Designing a Minibinder Against a Bacillaceae Glutaredoxin Family Protein

Our starting design is a helical minibinder of 92 residues, modelled against a glutaredoxin family protein from Bacillaceae. Every complex described here is a computed model, and every binding outcome is a prediction rather than a measurement.

Target: MLLLYTIEGCSQCHKVKGRLNSLSLPFIERNILKHKSLAAELQAINGEVVIPALRADNKIFTGCQLNKILKDENVHELHLYVDGC

Starting design: SLKKFLKAIIEKEGEDGKVLREAMMLFAKENGDFLKSSRAINKMGQAAAAPTEKNFEEFLSLLSKDKQKAFRKALKEALKNHPEYADIAANQ

Here is the predicted structure of the unmutated complex.
Amino acid sequence: MLLLYTIEGCSQCHKVKGRLNSLSLPFIERNILKHKSLAAELQAINGEVVIPALRADNKIFTGCQLNKILKDENVHELHLYVDGC
Amino acid sequence: SLKKFLKAIIEKEGEDGKVLREAMMLFAKENGDFLKSSRAINKMGQAAAAPTEKNFEEFLSLLSKDKQKAFRKALKEALKNHPEYADIAANQ
């Protein structure tokens, strides 16, 4: 399962959503301004709030690592988290 | 001042932060071009996770005076749906 942590109005969040959709990678959007627990959850997992953040099970990708995992040569790793279950 | 306005809301709301997050959503809708900054986005998110005076001061320090004014407006708008804050809203 892929989770994407977002903020309203974030242009980088919009770009990542577009990329995931173009790759047919389903994800659940978690807008951290809509629920108090989501921002705290992200801070607990990542050690700080960085937006956007892509979570795949117990792994989290932000900043440079997020850009890397979304490249064509690496994106196959994300398909492992969405294979029908 | 904006800092005193925020302090009063933080003290009344405690760690819940609902009104502050509602204001952030309103602010983001009208100021999305400013929020293209990763630094500003991350500091706003930090203040949402832990709505403290320190975290809001760090967020506000990234805003121009015009954007701070816009955030004050967003706070006033969010408070309209929360009658328990009427006295704080009236002082602004």

The binder sits on the target through two helices. On helix 2, Arg21, Met24 and Met25 gather around the target's loop residue Leu33. Arg21 also reaches target Lys36, Met25 reaches target Lys34, and Ala28 rests against target Glu8.

On helix 4, Ile41, Met44 and Ala49 lie against the target's Ile51, Ile7 and Ala39, respectively. Asn42 packs against target Val50 and hydrogen bonds to the backbone of Ile51, while Gln46 hydrogen bonds to target Gln43. Each variant below adds binder mutations to the incumbent, the best design so far, and is compared with it.

1. The A28G+K29R+F56L variant is predicted to bind more strongly than the starting design. On helix 2, Lys29 only grazes target Glu8, whereas Arg29 packs against it and forms a salt bridge. Gly28 gives up the alanine's packing on Glu8, and position 56, on helix 5, has no lasting target contact either way. The charge pair is a plausible cause, though no mutation is tested alone. All three are carried forward.

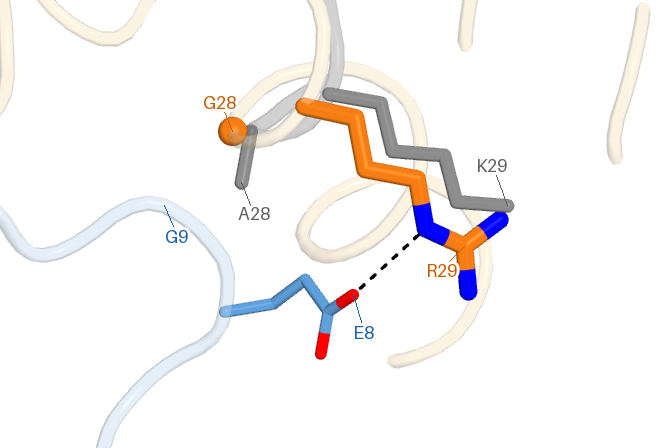
A28G and K29R near target Glu8 and Gly9, with old side chains gray, new ones orange and target residues blue. Dashes in these pictures mark polar contacts in a single prediction; the discussion ignores those that don't recur across predictions.

2. In this model, R21T+L35V+I41S appears to leave the binder worse at binding. In the incumbent, Arg21 hydrogen bonds to the backbone of target Leu33 and packs against Leu33 and Lys36; the short threonine hardly reaches Leu33. Ser41 loses target Ile51, while Val35, on helix 3, keeps target Gly9 and adds Cys10. The lost contacts may outweigh that gain. The incumbent stays.

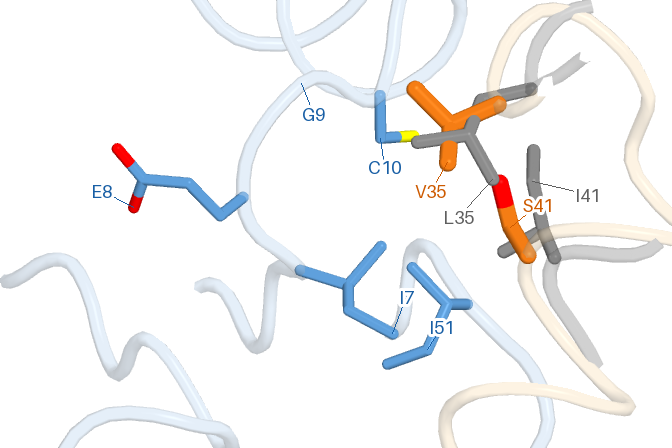
L35V and I41S beside target Ile7, Glu8, Gly9, Cys10 and Ile51.

3. The predicted effect of I41A is improved engagement of the target. Alanine gives up the packing on target Ile51 and only brushes Ile7, but farther along helix 4, binder Gln46 now packs against target Val49 and hydrogen bonds to its backbone. Removing bulk may let the helix settle more favorably, so a lost contact need not be a net cost. Ala41 joins the incumbent.

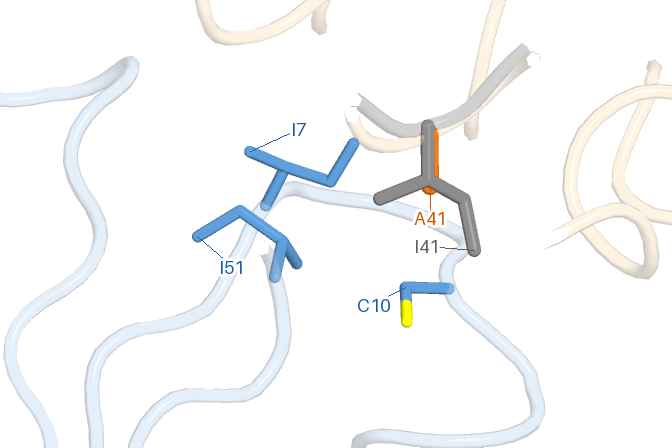
I41A with target Ile7, Cys10 and Ile51.

4. Predicted affinity after D16T+R21K+A49G stands far below the incumbent's. Lys21 keeps the positive charge and the packing on target Leu33, but loses the backbone hydrogen bond and the contact with target Lys36. Binder Glu15 also loses its backbone hydrogen bond to that lysine. Positions 16 and 49 touch the target only lightly before and after, so suspicion falls on R21K, although Gly49 could also loosen helix 4. None is kept.

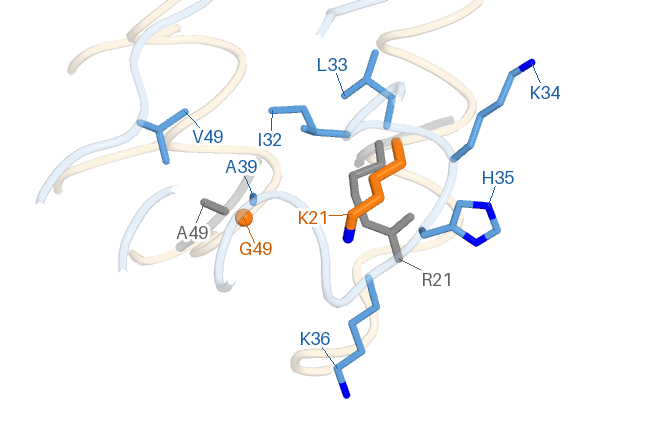
R21K and A49G with target Ile32 through Lys36, Ala39 and Val49.

5. One would expect the R21M+M24V+R29I variant to bind much more weakly than the incumbent. The model cannot place it reliably, so its new contacts are unknown. We do know what is replaced on helix 2: Arg21 and Met24, which hold target Leu33, and Arg29, which pairs with target Glu8. Nonpolar side chains cannot reproduce either arginine's polar interactions. The variant is dropped.

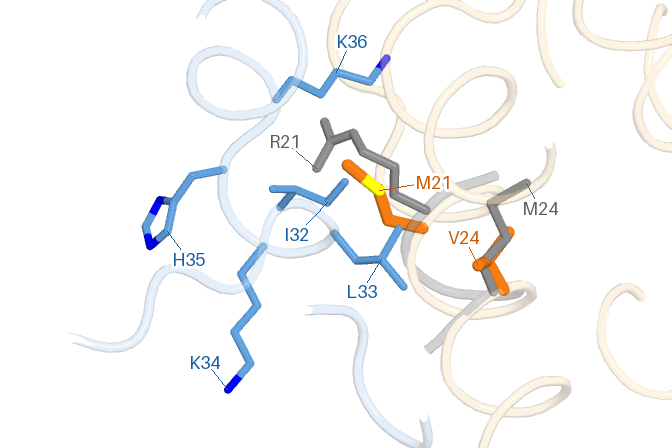
R21M and M24V with the target stretch from Ile32 to Lys36.

6. The L35M variant is predicted to bind about as strongly as the incumbent. Here Leu35 lies against target Ile7, Gly9 and Cys10, while methionine retains only Gly9. Both side chains are hydrophobic and similar in size, and this part of helix 3 seems to tolerate the exchange despite the thinner packing. The incumbent keeps leucine.

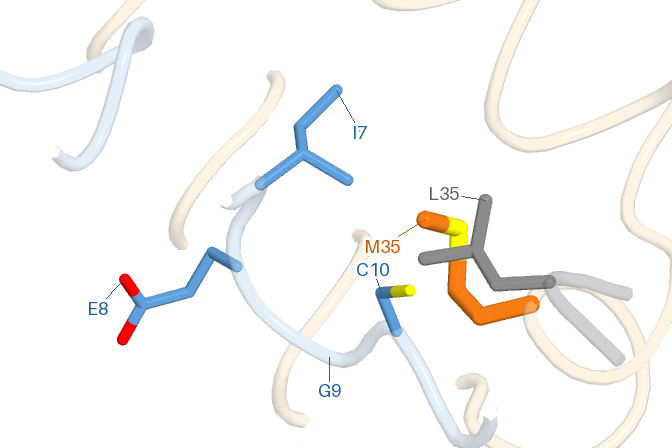
L35M beside the target loop from Ile7 to Cys10.

7. In the model, R21Y+A41V+N42F appears to leave the binder far worse at binding. Tyr21 packs against target Leu33, His35 and Lys36, Val41 against Cys10 and Ile51, and Phe42 against Glu48, Val49 and Val50. Yet the hydrogen bonds from binder positions 21, 42 and 46 to the target backbone all disappear. Broader packing seems a poor substitute for them, and the incumbent stands.

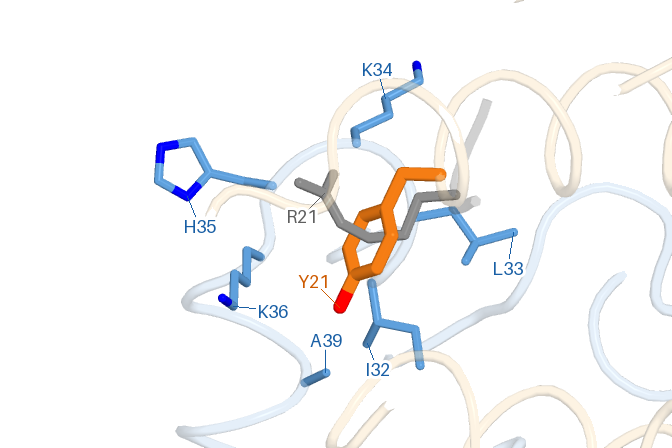
R21Y with target Ile32 through Lys36 and Ala39.

8. With K36S+N42E+A49W, predicted engagement is greatly reduced. Glu42 loses the asparagine's hydrogen bond to target Ile51 and brings a negative charge near target Glu48, where repulsion is likely. Trp49 packs against target Ala39 and Ala40, but its bulk may displace the binder, since binder Arg21 loses target Lys36 and Met25 loses target Lys34. Binder position 36 still just skims target Ser11 and Gln12. All three are discarded.

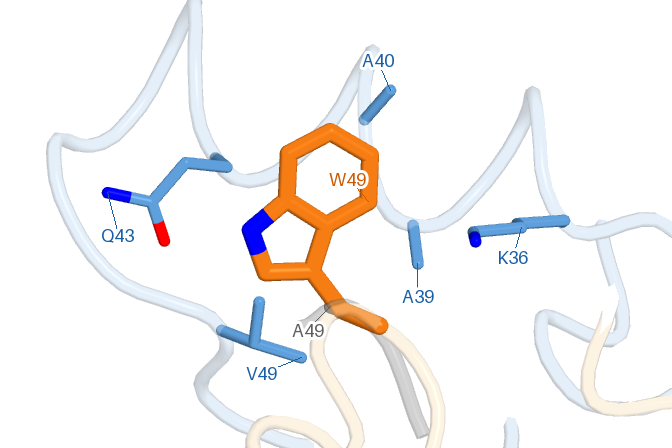
A49W among target Lys36, Ala39, Ala40, Gln43 and Val49.

9. Modelled affinity after A41L+Q46I+A48I falls well below the incumbent's. On helix 4, Leu41 gains packing against target Ile7, Cys10 and Ile51, and Ile48 against target Leu33. Ile46, however, cannot make the glutamine's hydrogen bond and scarcely meets target Val49. That loss may be responsible, as may the return of bulk at position 41. Nothing is carried forward.

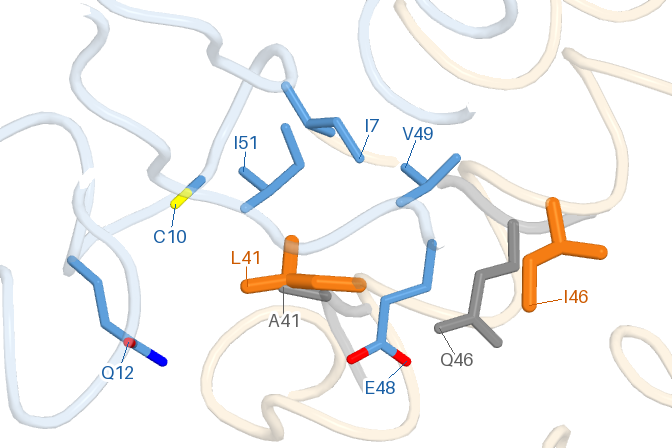
A41L and Q46I with target Ile7, Cys10, Gln12, Glu48, Val49 and Ile51.

10. One would expect R29E+K36F to weaken binding sharply. Glu29 still packs against target Glu8, but the salt bridge becomes a meeting of like charges. Binder Phe36 now lies against target Gly9, which Leu35 loses, and Ala41 picks up target Cys10. The charge reversal is the likelier culprit, although the reshuffling around helix 3 may contribute. The incumbent is unchanged.

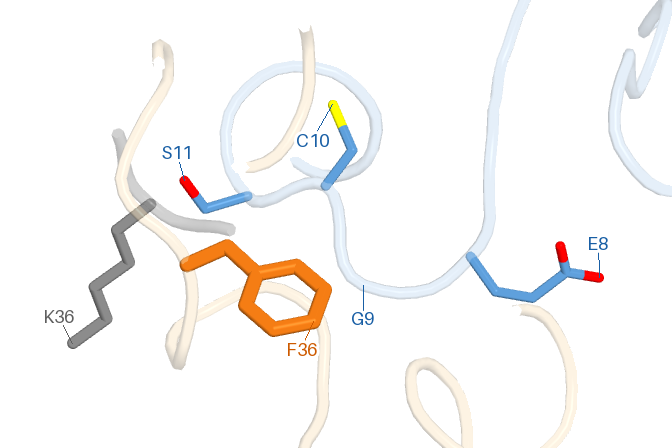
Binder mutation K36F next to target Glu8, Gly9, Cys10 and Ser11.

11. The E15W+M25F+R29M variant is computed to bind much less strongly. Phe25 meets the same target residues as the methionine: Glu8, Leu33 and Lys34. Met29 touches Glu8 without a salt bridge, and Trp15, in a binder loop, packs against target Lys36 in place of the backbone hydrogen bond. Binder Arg21 also loses its bond to Leu33. Polar interactions are again traded for packing, apparently at a cost, and the variant is set aside.

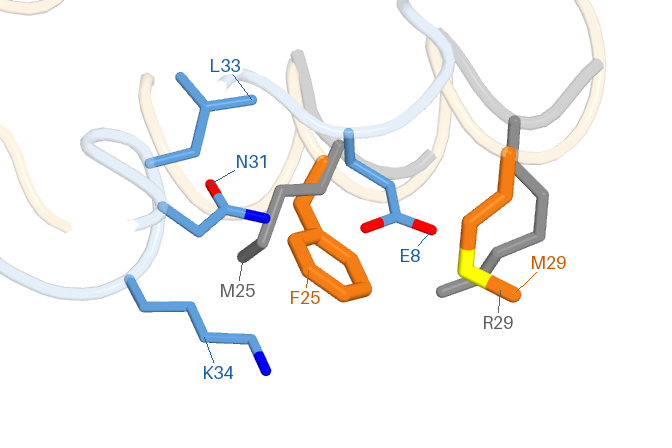
M25F and R29M with target Glu8, Asn31, Leu33 and Lys34.

12. In this model, R21H appears to make the binder far worse at binding. Histidine preserves the packing against target Leu33 and Lys36 but not the hydrogen bond to the Leu33 backbone. A new bond from binder Gln46 to target Gln43 evidently does not compensate. This single mutation isolates position 21 and suggests that arginine's long reach and hydrogen-bonding tip matter beyond its packing. Arg21 stays.

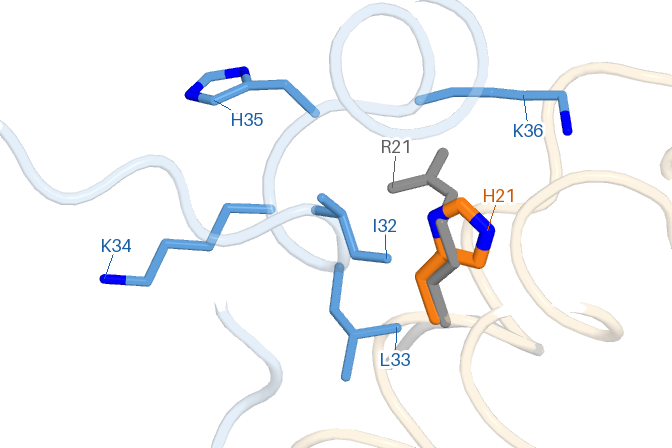
R21H against target Ile32, Leu33, Lys34, His35 and Lys36.

13. The computed effect of R21K+G28A+G32A is a steep drop in engagement. As in variant 4, Lys21 keeps only its packing on target Leu33, and binder Glu15 loses its hydrogen bond to target Lys36. Ala28 packs against target Glu8, while position 32 remains at the fringe of target Gly9. The recurring losses suggest that positive charge alone is insufficient at position 21. The incumbent holds.

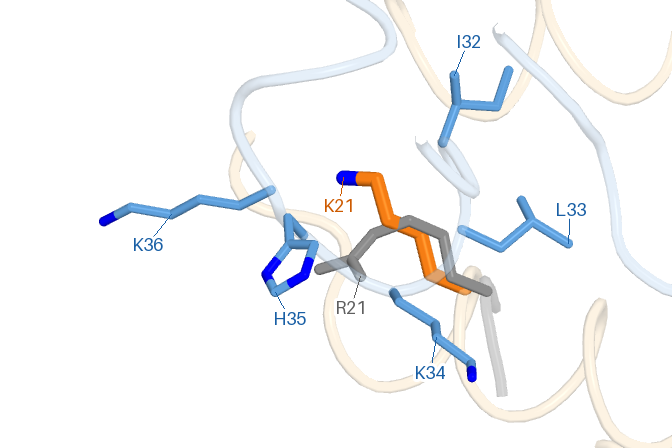
R21K beside target Ile32 through Lys36.

14. Predicted affinity after L35M+G45A stands above the incumbent's. Gly45 only skirts target Ile32 and Val49, whereas the alanine methyl packs against Ile7. Met35 touches target Ile7 and Gly9 but not Cys10, and binder Asn42 adds packing against target Ile51. Since L35M alone is neutral, the gain probably comes from Ala45, by itself or with Met35. Alanine may both fill a small gap and steady helix 4. Both mutations are carried forward.

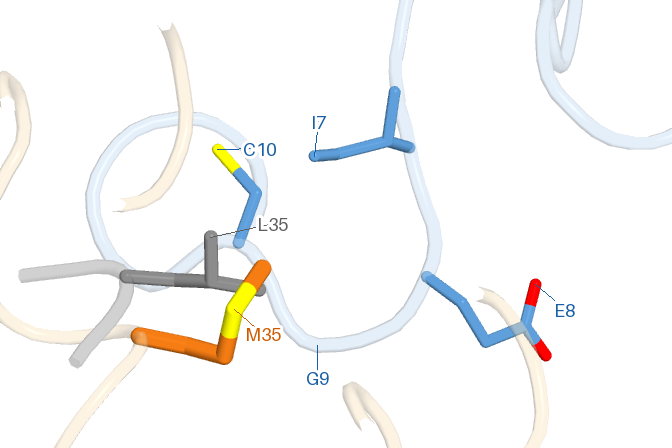
L35M with target Ile7, Glu8, Gly9 and Cys10.

15. One would expect the G28A+A45G variant to bind far more weakly than the new incumbent. Gly45 and Met35 both lose their packing on target Ile7, and Asn42 no longer packs against target Val50 or Ile51. New contacts of Ala28, Met44 and Ala49, with target Glu8, Ile7 and Ala39 respectively, do not seem to compensate. This fits a useful role for Ala45, though Ala28 may share the blame. Neither mutation is kept.

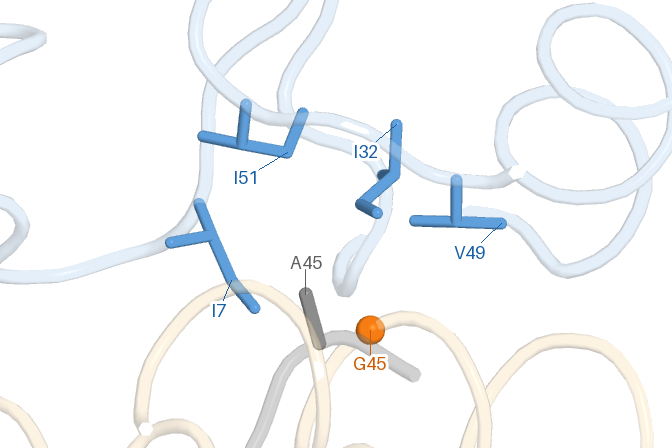
A45G among target Ile7, Ile32, Val49 and Ile51.

16. The Q46L variant is predicted to bind much less strongly. Gln46 packs against target Val49 and hydrogen bonds to its backbone; leucine makes no such bond and has only a glancing contact. Binder Asn42 also loses its packing on target Ile51. Valine might seem to invite a hydrophobic partner, but this single mutation suggests that its polar backbone is the feature to match. Gln46 stays.

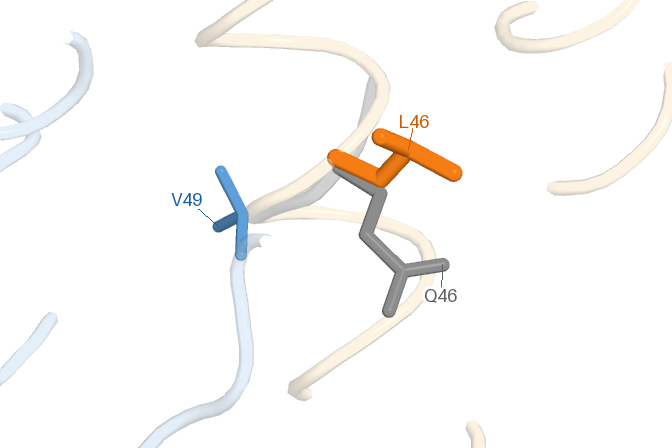
Q46L next to target Val49.

17. In the model, N42H+A49G appears to leave the binder far worse at binding. His42 keeps target Val50 but loses both the packing and the backbone hydrogen bond at Ile51. Gly49 gives up a slight touch with target Val49, and binder Gln46 loses its bond to that residue. The ring may fit poorly where the small amide sits, and glycine may destabilize the helix. The incumbent is retained.

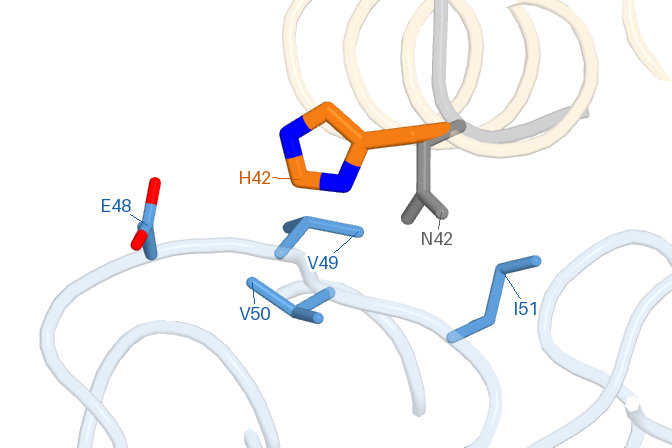
N42H with target Glu48, Val49, Val50 and Ile51.

The best design overall is variant 14, which carries A28G+K29R+L35M+I41A+G45A+F56L. It is predicted to bind far better than the starting design, and its interface is modelled with confidence.

Final design: SLKKFLKAIIEKEGEDGKVLREAMMLFGRENGDFMKSSRAANKMAQAAAAPTEKNLEEFLSLLSKDKQKAFRKALKEALKNHPEYADIAANQ

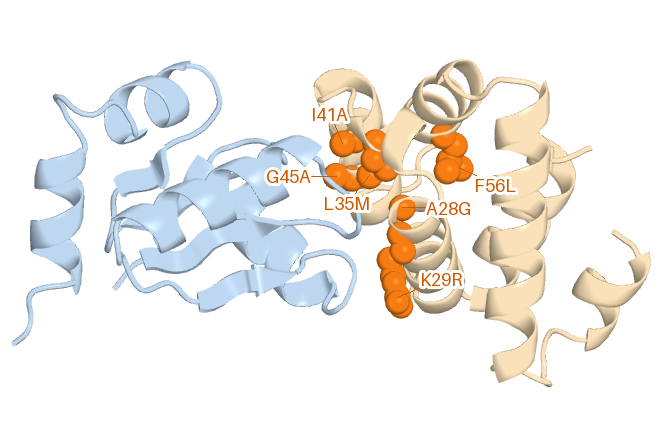
The whole final complex, with the target pale blue, the binder pale orange and side chains that differ from the start as orange spheres.

What does this target want from a binder? The predictions favor hydrogen bonds to its exposed loop backbone: binder Arg21 to target Leu33, Asn42 to Ile51, and Gln46 to Val49. Single mutations support Arg21 and Gln46, while the case for Asn42 rests on combined changes. Arginine is also favored at position 29, opposite target Glu8, although the final model shows packing there without the earlier salt bridge.

Around these polar anchors, the predictions favor modest hydrophobic packing. Binder Met24 and Met25 cover target Leu33, Met35 and Ala45 meet target Ile7, and alanine suits position 41 better than isoleucine. The backbone of binder Glu15 adds a hydrogen bond to target Lys36. The changes to avoid, on these predictions, are acidic residues facing target Glu8 or Glu48, bulk at position 41, and any gain in packing that costs a hydrogen bond to the target's backbone.